Side-chain replacements in a nanobody against a bacterial acetyltransferase

The target is a bacterial acetyltransferase: MYLKHTTSSDLIEILNIKELIDPSRGSITGRSHVGEEMQEPASFQKRELIFPSGEMLPQCWIDPDYKKKM

The starting nanobody, numbered sequentially along its chain, is: EVQLVESGGGVVQPGGSLRLSCAASGFTSSYSMDYWYRQAAGIERELIAAIIFGRWLWYVDSVKGRFTISRDNSENTMYLQMNSLRAEDTGLYYCAREELVLVGGSYVRVDIISWGQGTLVTVSS

Co-folded model of the target and the binder:
Amino acid sequence: MYLKHTTSSDLIEILNIKELIDPSRGSITGRSHVGEEMQEPASFQKRELIFPSGEMLPQCWIDPDYKKKM
Amino acid sequence: EVQLVESGGGVVQPGGSLRLSCAASGFTSSYSMDYWYRQAAGIERELIAAIIFGRWLWYVDSVKGRFTISRDNSENTMYLQMNSLRAEDTGLYYCAREELVLVGGSYVRVDIISWGQGTLVTVSS
Repeated sequence: MYLKHTTSSDLIEILNIKELIDPSRGSITGRSHVGEEMQEPASFQKRELIFPSGEMLPQCWIDPDYKKKM
Repeated sequence: EVQLVESGGGVVQPGGSLRLSCAASGFTSSYSMDYWYRQAAGIERELIAAIIFGRWLWYVDSVKGRFTISRDNSENTMYLQMNSLRAEDTGLYYCAREELVLVGGSYVRVDIISWGQGTLVTVSS
């Protein structure tokens, strides 16, 4: 699974999807793909990630207080 | 309530194939997250594949290229096609679902994860 890094426009391979869907995690472990080169695993801020189609991530993945906004 | 029923498990030889099914009773939204887990003896339950919002696919490295997750929205059924099976794939396979709903213009997760009862896959030596 790949997400798009808005600051670099690189694709980020998601290494652990449990980090992605957990709103208590502000960042995820991913691997940047630059051209044909695969980088070392690194931490990426969820706020800097979007779906490759351009859609924003759901708030329930990002904001631990999302239920309080009911 | 959503209830999930797994089927399609059985005994196969190494290198064989199986197709697991997960039938859901209830309405599926386009904002669901669907999962396959497996549990082998002496090992924690492992998330192996996911469909996010019916579109975005994820696989754990140990099954990439061998397993394919898919969903048929018209039948409210999710599948796991397992090819090139190995002895280490033996275990109890579960499907699971989380649903998101709109509250105040934001998607929020319903706290309830629905689980199936599991279907056994045995890859004989």

Every structure and every effect on binding described here comes from computation, not from experiment.

The first mutant combines W58->Y and V108->L. The nanobody's W58, in CDR2, lies against target M1 and I17 and hydrogen-bonds to the backbone of I14, while V108, in CDR3, rests on target Y66. The pair is expected to give a weaker binder. No reliable complex emerges, so neither replacement can be singled out.

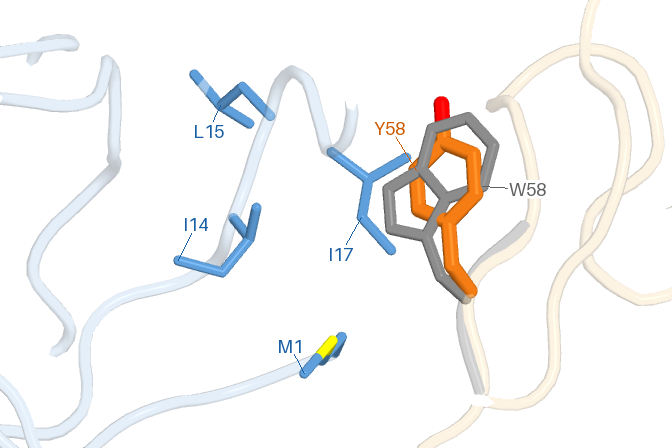
W58->Y overlaid on the lead's pose near target M1, I14 and I17, with the old side chain gray, the new one orange and target residues blue. Each close-up shows one of several predicted models, with close polar atoms joined by dashes; the text goes by what most predictions agree on, which may be fewer bonds.

Next come R55->G, L57->F, W58->G and R109->K. Besides the tryptophan, these alter R55's salt bridge to target E55, L57's light touch on target M1, and R109's hydrogen bond to the backbone of target I21. Weaker binding is predicted, with no clear placement. The glycines may remove useful contacts and loosen CDR2.

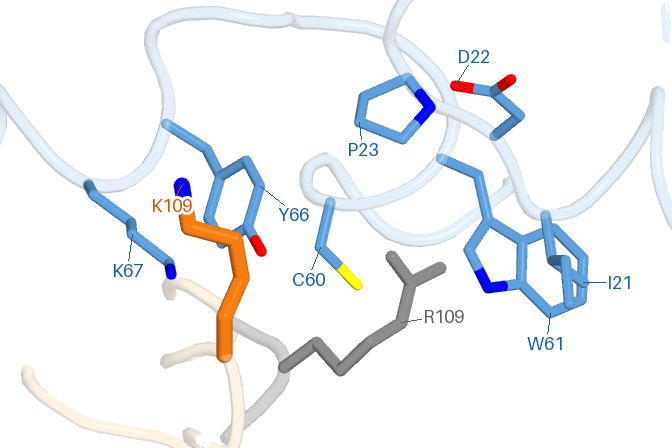
R109->K overlaid on the lead's pose, beside target I21, C60 and Y66.

A50->I enlarges a CDR2 residue that grazes target I17, and R55->Y replaces the partner of target E55. This mutant is expected to bind more weakly. Its geometry is uncertain, but a neutral tyrosine cannot keep the salt bridge.

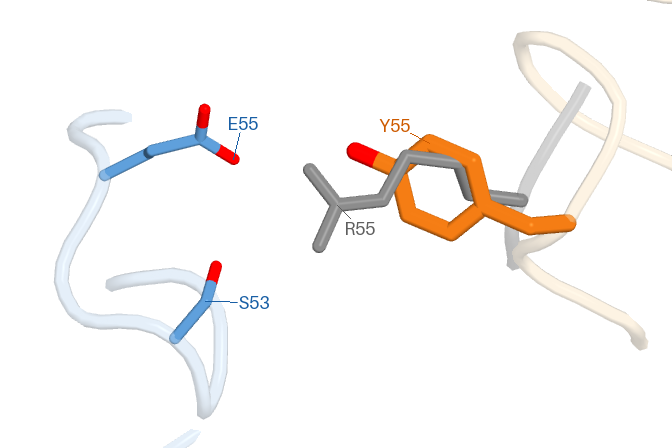
R55->Y superimposed on the lead's pose, near target S53 and E55.

F53->I changes a CDR2 ring lying on target P58 and W61, while E98->L changes a CDR3 residue just within reach of target I21. The prediction is a weaker binder, with no dependable contacts to explain why.

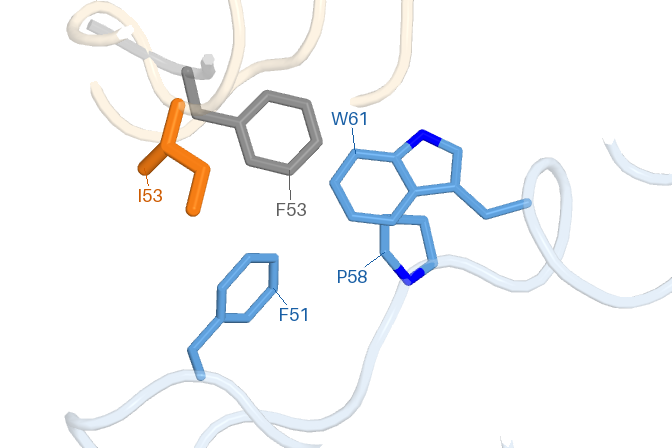
F53->I beside target F51, P58 and W61.

The next mutant carries W56->Y, E99->G, V108->L and I112->L. In CDR2, W56 covers target M1, F51, P52 and S53. In CDR3, V108 meets target Y66, while E99 and I112 make no lasting contact. Binding is expected to stay about the same, so the starting design remains the current lead. Y56 keeps target M1 and F51 and hydrogen-bonds to E55, and L108 reaches target Y66 and M70, but the nanobody's I52 loses target M1. Gains and losses may cancel.

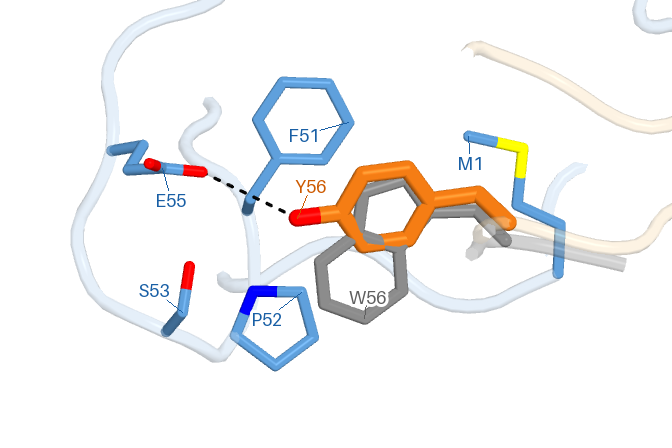
W56->Y among target M1, F51 and E55.

W56->Y is now paired with S106->E, at a CDR3 serine that sits against target Q59. This is expected to be a stronger binder, and it becomes the current lead. Y56 holds target M1 and F51, while E106 only skims target Q59 and M70. Framework D61 no longer sits near the like-charged target E13, which may ease repulsion, and V108 leaves target Y66. The contacts do not settle which replacement helps.

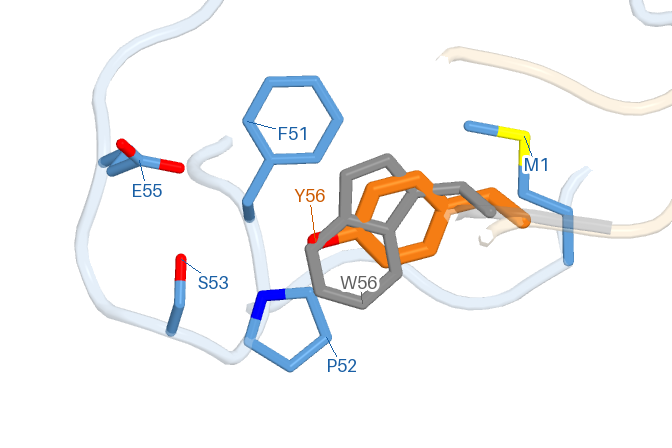
W56->Y with target M1, F51, P52 and S53.

Four CDR2 replacements follow: I52->V, F53->E, Y56->L and W58->I. Between them, the old residues cover target M1, I17, F51, P58 and W61. A far weaker binder is predicted, without a settled pose. Taking three rings away from such a greasy surface, and adding a charge, probably costs too much packing.

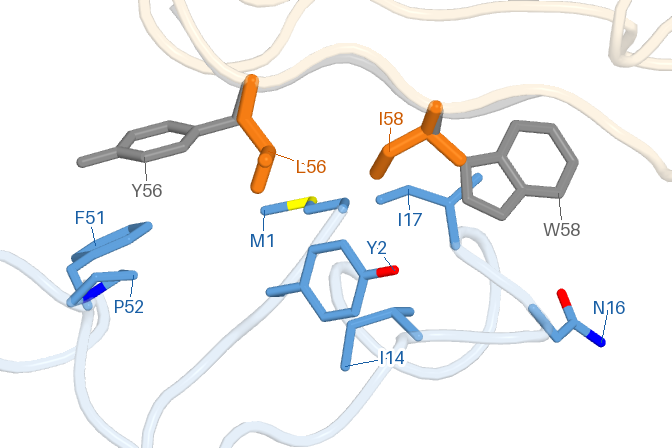
W58->I and Y56->L overlaid on the lead's pose, near target M1, I17 and F51.

Y56->F removes the hydroxyl from the ring on target M1 and F51, and V108->P replaces a valine that now touches target M70. Expected binding falls sharply. The complex is unresolved, though proline might distort CDR3 or the hydroxyl might matter.

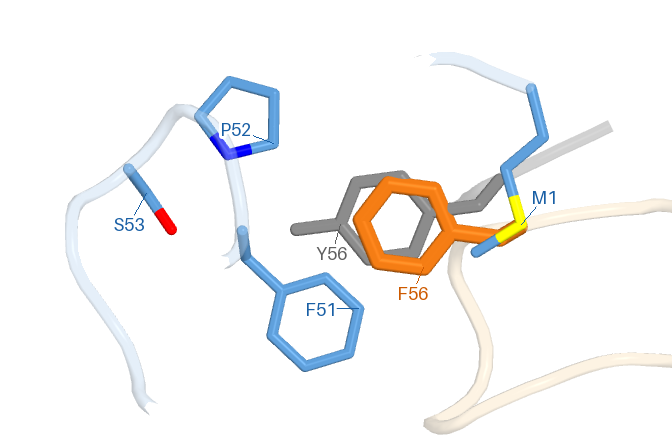
Y56->F near target M1, F51 and S53.

With E98->R and V108->W, one CDR3 residue brushing target I21 reverses its charge, and another on target M70 grows. The mutant is expected to be a much weaker binder. Crowding or the charge reversal could be responsible, but there is no trustworthy structure to decide.

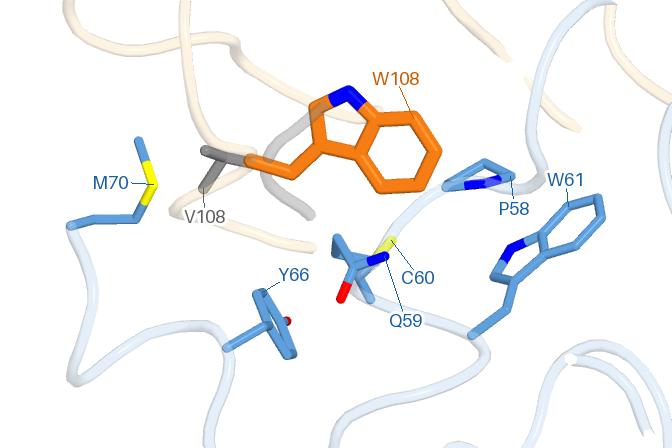
V108->W placed on the lead's pose, near target W61, Y66 and M70.

Y56->R and L57->D alter the ring on target M1 and F51 and its neighbour, which shares a backbone hydrogen bond with target M1. Predicted binding is far weaker, and the placement is unclear. Two charged side chains may be costly to bury against this nonpolar patch.

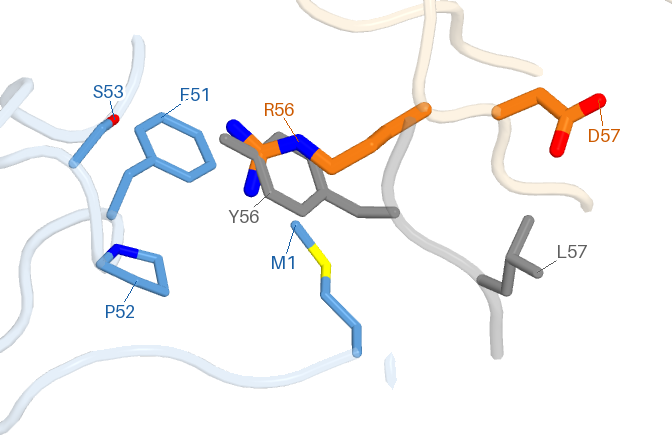
Y56->R and L57->D beside target M1 and F51.

W58->Y, at the contact with target M1, I14 and I17, is next tried with R109->P. In the current lead, R109 bonds to target I21 and leans on Y66. A weaker binder is expected. No firm pose results, but proline cannot supply arginine's hydrogen bond.

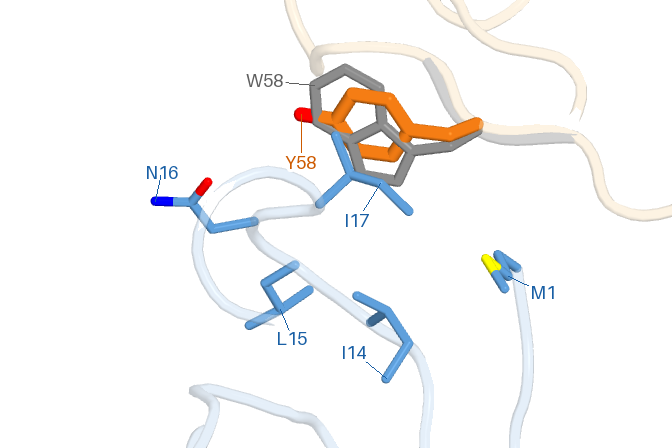
W58->Y overlaid on the lead's pose, near target I14, L15 and I17.

R109->H replaces the same arginine, alongside D111->Y at a CDR3 position with no steady partner in the current lead. The result is expected to bind far more weakly. Histidine may be too short to reach the target backbone, although the new contacts cannot be read.

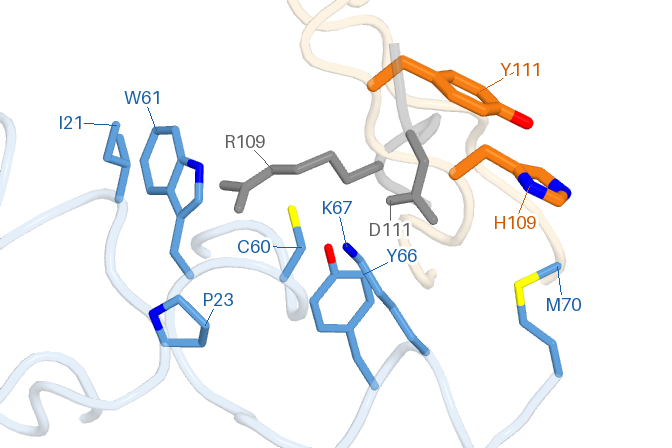
R109->H and D111->Y near target I21, Y66 and K67.

Another mutant joins Y35->F, W58->L, Y107->F and R109->K. Y35, in CDR1, lightly touches target I21, Y107 lies on target P58, and W58 and R109 both bond to the target backbone. Weaker binding is the prediction, with no convincing complex. Disturbing those two hydrogen bonds is a plausible cause.

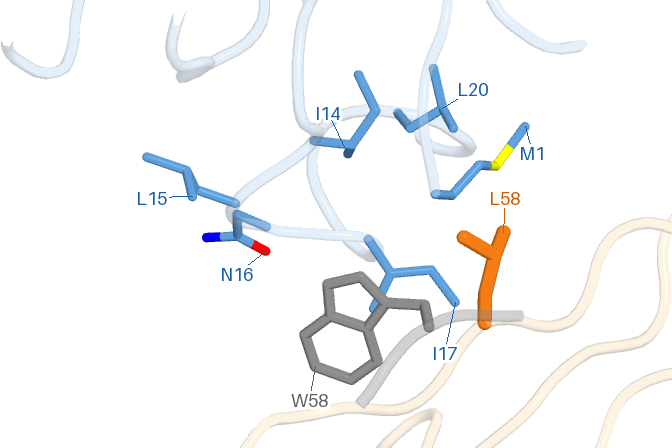
W58->L beside target M1, I14 and I17.

M33->W, Y56->V, V108->S and R109->L span all three loops. M33 rests on target W61, and the others meet target M1, F51, M70, I21 and Y66. This is expected to be a far weaker binder. With an uncertain pose and so many sites changed, the cause stays open.

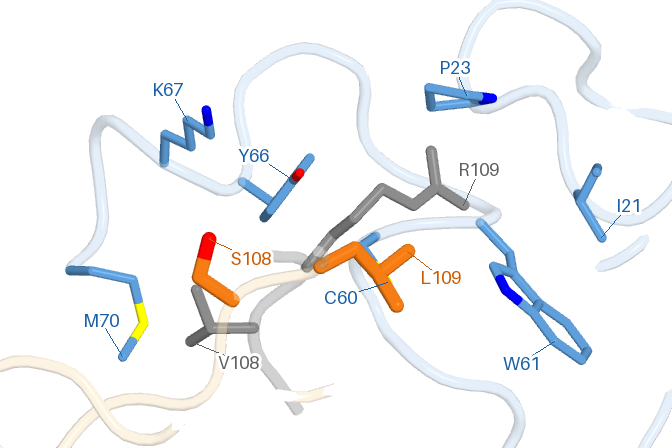
R109->L and V108->S superimposed on the lead's pose, near target I21, Y66 and M70.

L57->T and W58->Y change the residue whose backbone pairs with target M1 and the tryptophan on target M1, I14 and I17. The mutant is predicted to bind more strongly and becomes the current lead. T57 keeps the backbone bond, while Y58 touches target I17 and bonds to the backbone of L15. I52 gains target I17 and Y56 bonds to target S53, though framework L47 loses target K18. Both earlier mutants with Y58 fared worse, so its effect may depend on the accompanying replacements.

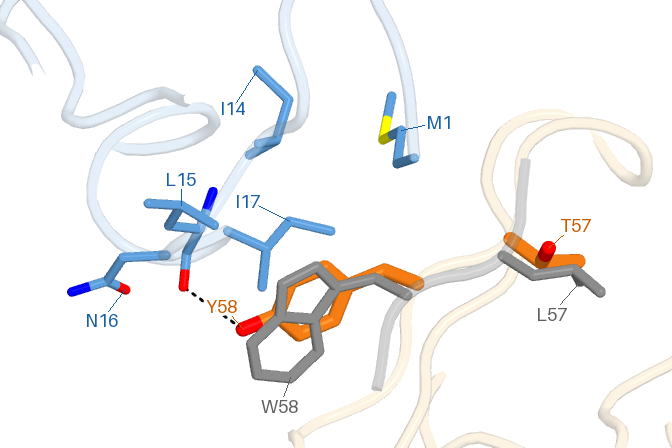
W58->Y and L57->T with target M1, L15 and I17.

Y56->L and Y58->L exchange the tyrosines that cover target M1, F51 and I17 and bond to S53 and L15. Much weaker binding is expected. No pose is secure, but leucine offers neither a flat ring nor a side-chain hydrogen bond, which probably matters here.

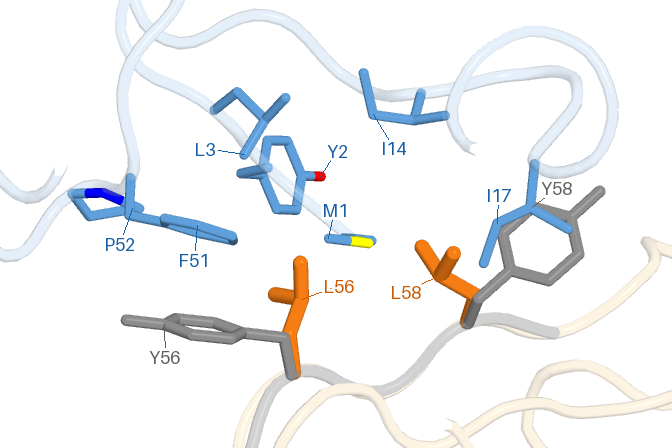
Y58->L and Y56->L overlaid on the lead's pose, near target M1, I17 and F51.

F53->L, Y56->H, Y58->W and Y107->F alter those same tyrosines and two rings on target P58, of which F53 also touches target F51. This is expected to be a far stronger binder, and all four replacements pass into the current lead. H56 retains target M1 and F51. The restored W58 spreads over target M1, I14, L15 and I17 and bonds to the I14 backbone. F107 stays on target P58, while L53 has no steady contact. Framework Y37 and L47 gain target K18, and L47 also I17, although I52 loses target M1 and I17 and L100 loses target C60. Broader packing around target I17 and K18 may explain the gain, but no replacement is isolated.

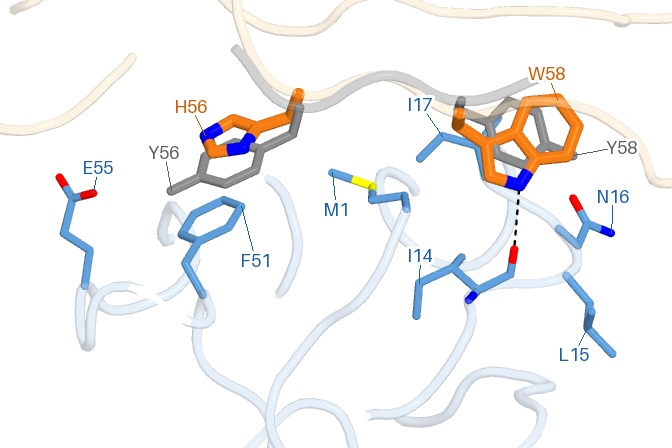
Y58->W and Y56->H among target M1, I14, I17 and F51.

H56->Y, W58->Y, E106->R and F107->P change both of those CDR2 rings, along with the CDR3 residues on target Q59 and P58. The prediction is a far weaker binder with no clear pose. Since the two tyrosines coexist in an earlier lead, the proline or the charge reversal seems the likelier cause.

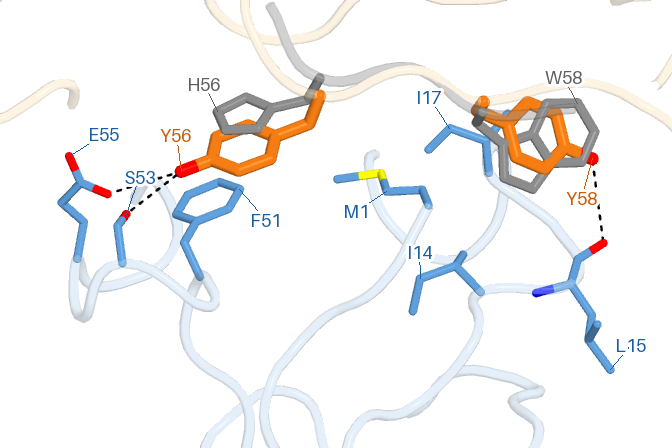
W58->Y and H56->Y near target M1, I17 and F51.

The best design overall carries F53->L, W56->H, L57->T, S106->E and Y107->F, and is expected to be a far stronger binder than the start: EVQLVESGGGVVQPGGSLRLSCAASGFTSSYSMDYWYRQAAGIERELIAAIILGRHTWYVDSVKGRFTISRDNSENTMYLQMNSLRAEDTGLYYCAREELVLVGGEFVRVDIISWGQGTLVTVSS

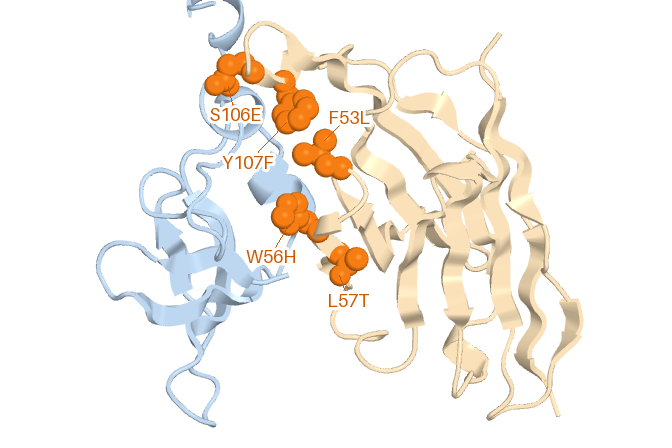
The whole final complex, with the target pale blue, the nanobody pale orange and side chains that differ from the start as orange spheres.

The predictions favor aromatic side chains at nanobody positions 56 and 58, facing target M1, F51 and the stretch from I14 to I17. The best combination has histidine at 56 and tryptophan at 58, although tyrosine can serve at either, and the backbone of 57 pairs with target M1. In CDR3, they favor a ring at 107 on target P58, a modest nonpolar residue at 108 on target M70, and arginine at 109, bonding to the backbone of target I21 and C60.

Around this core, the best model has nonpolar M33 and I52 on target W61, Y35 on target I21, and Y37 and L47 on target K18. Salt bridges link nanobody D61, K64 and D111 to target R31, E13 and K67, respectively. The predictions disfavor mutants that strip the rings from 56 or 58, replace R109, or put proline at 107 to 109, though each of these trends comes from replacements made in combination.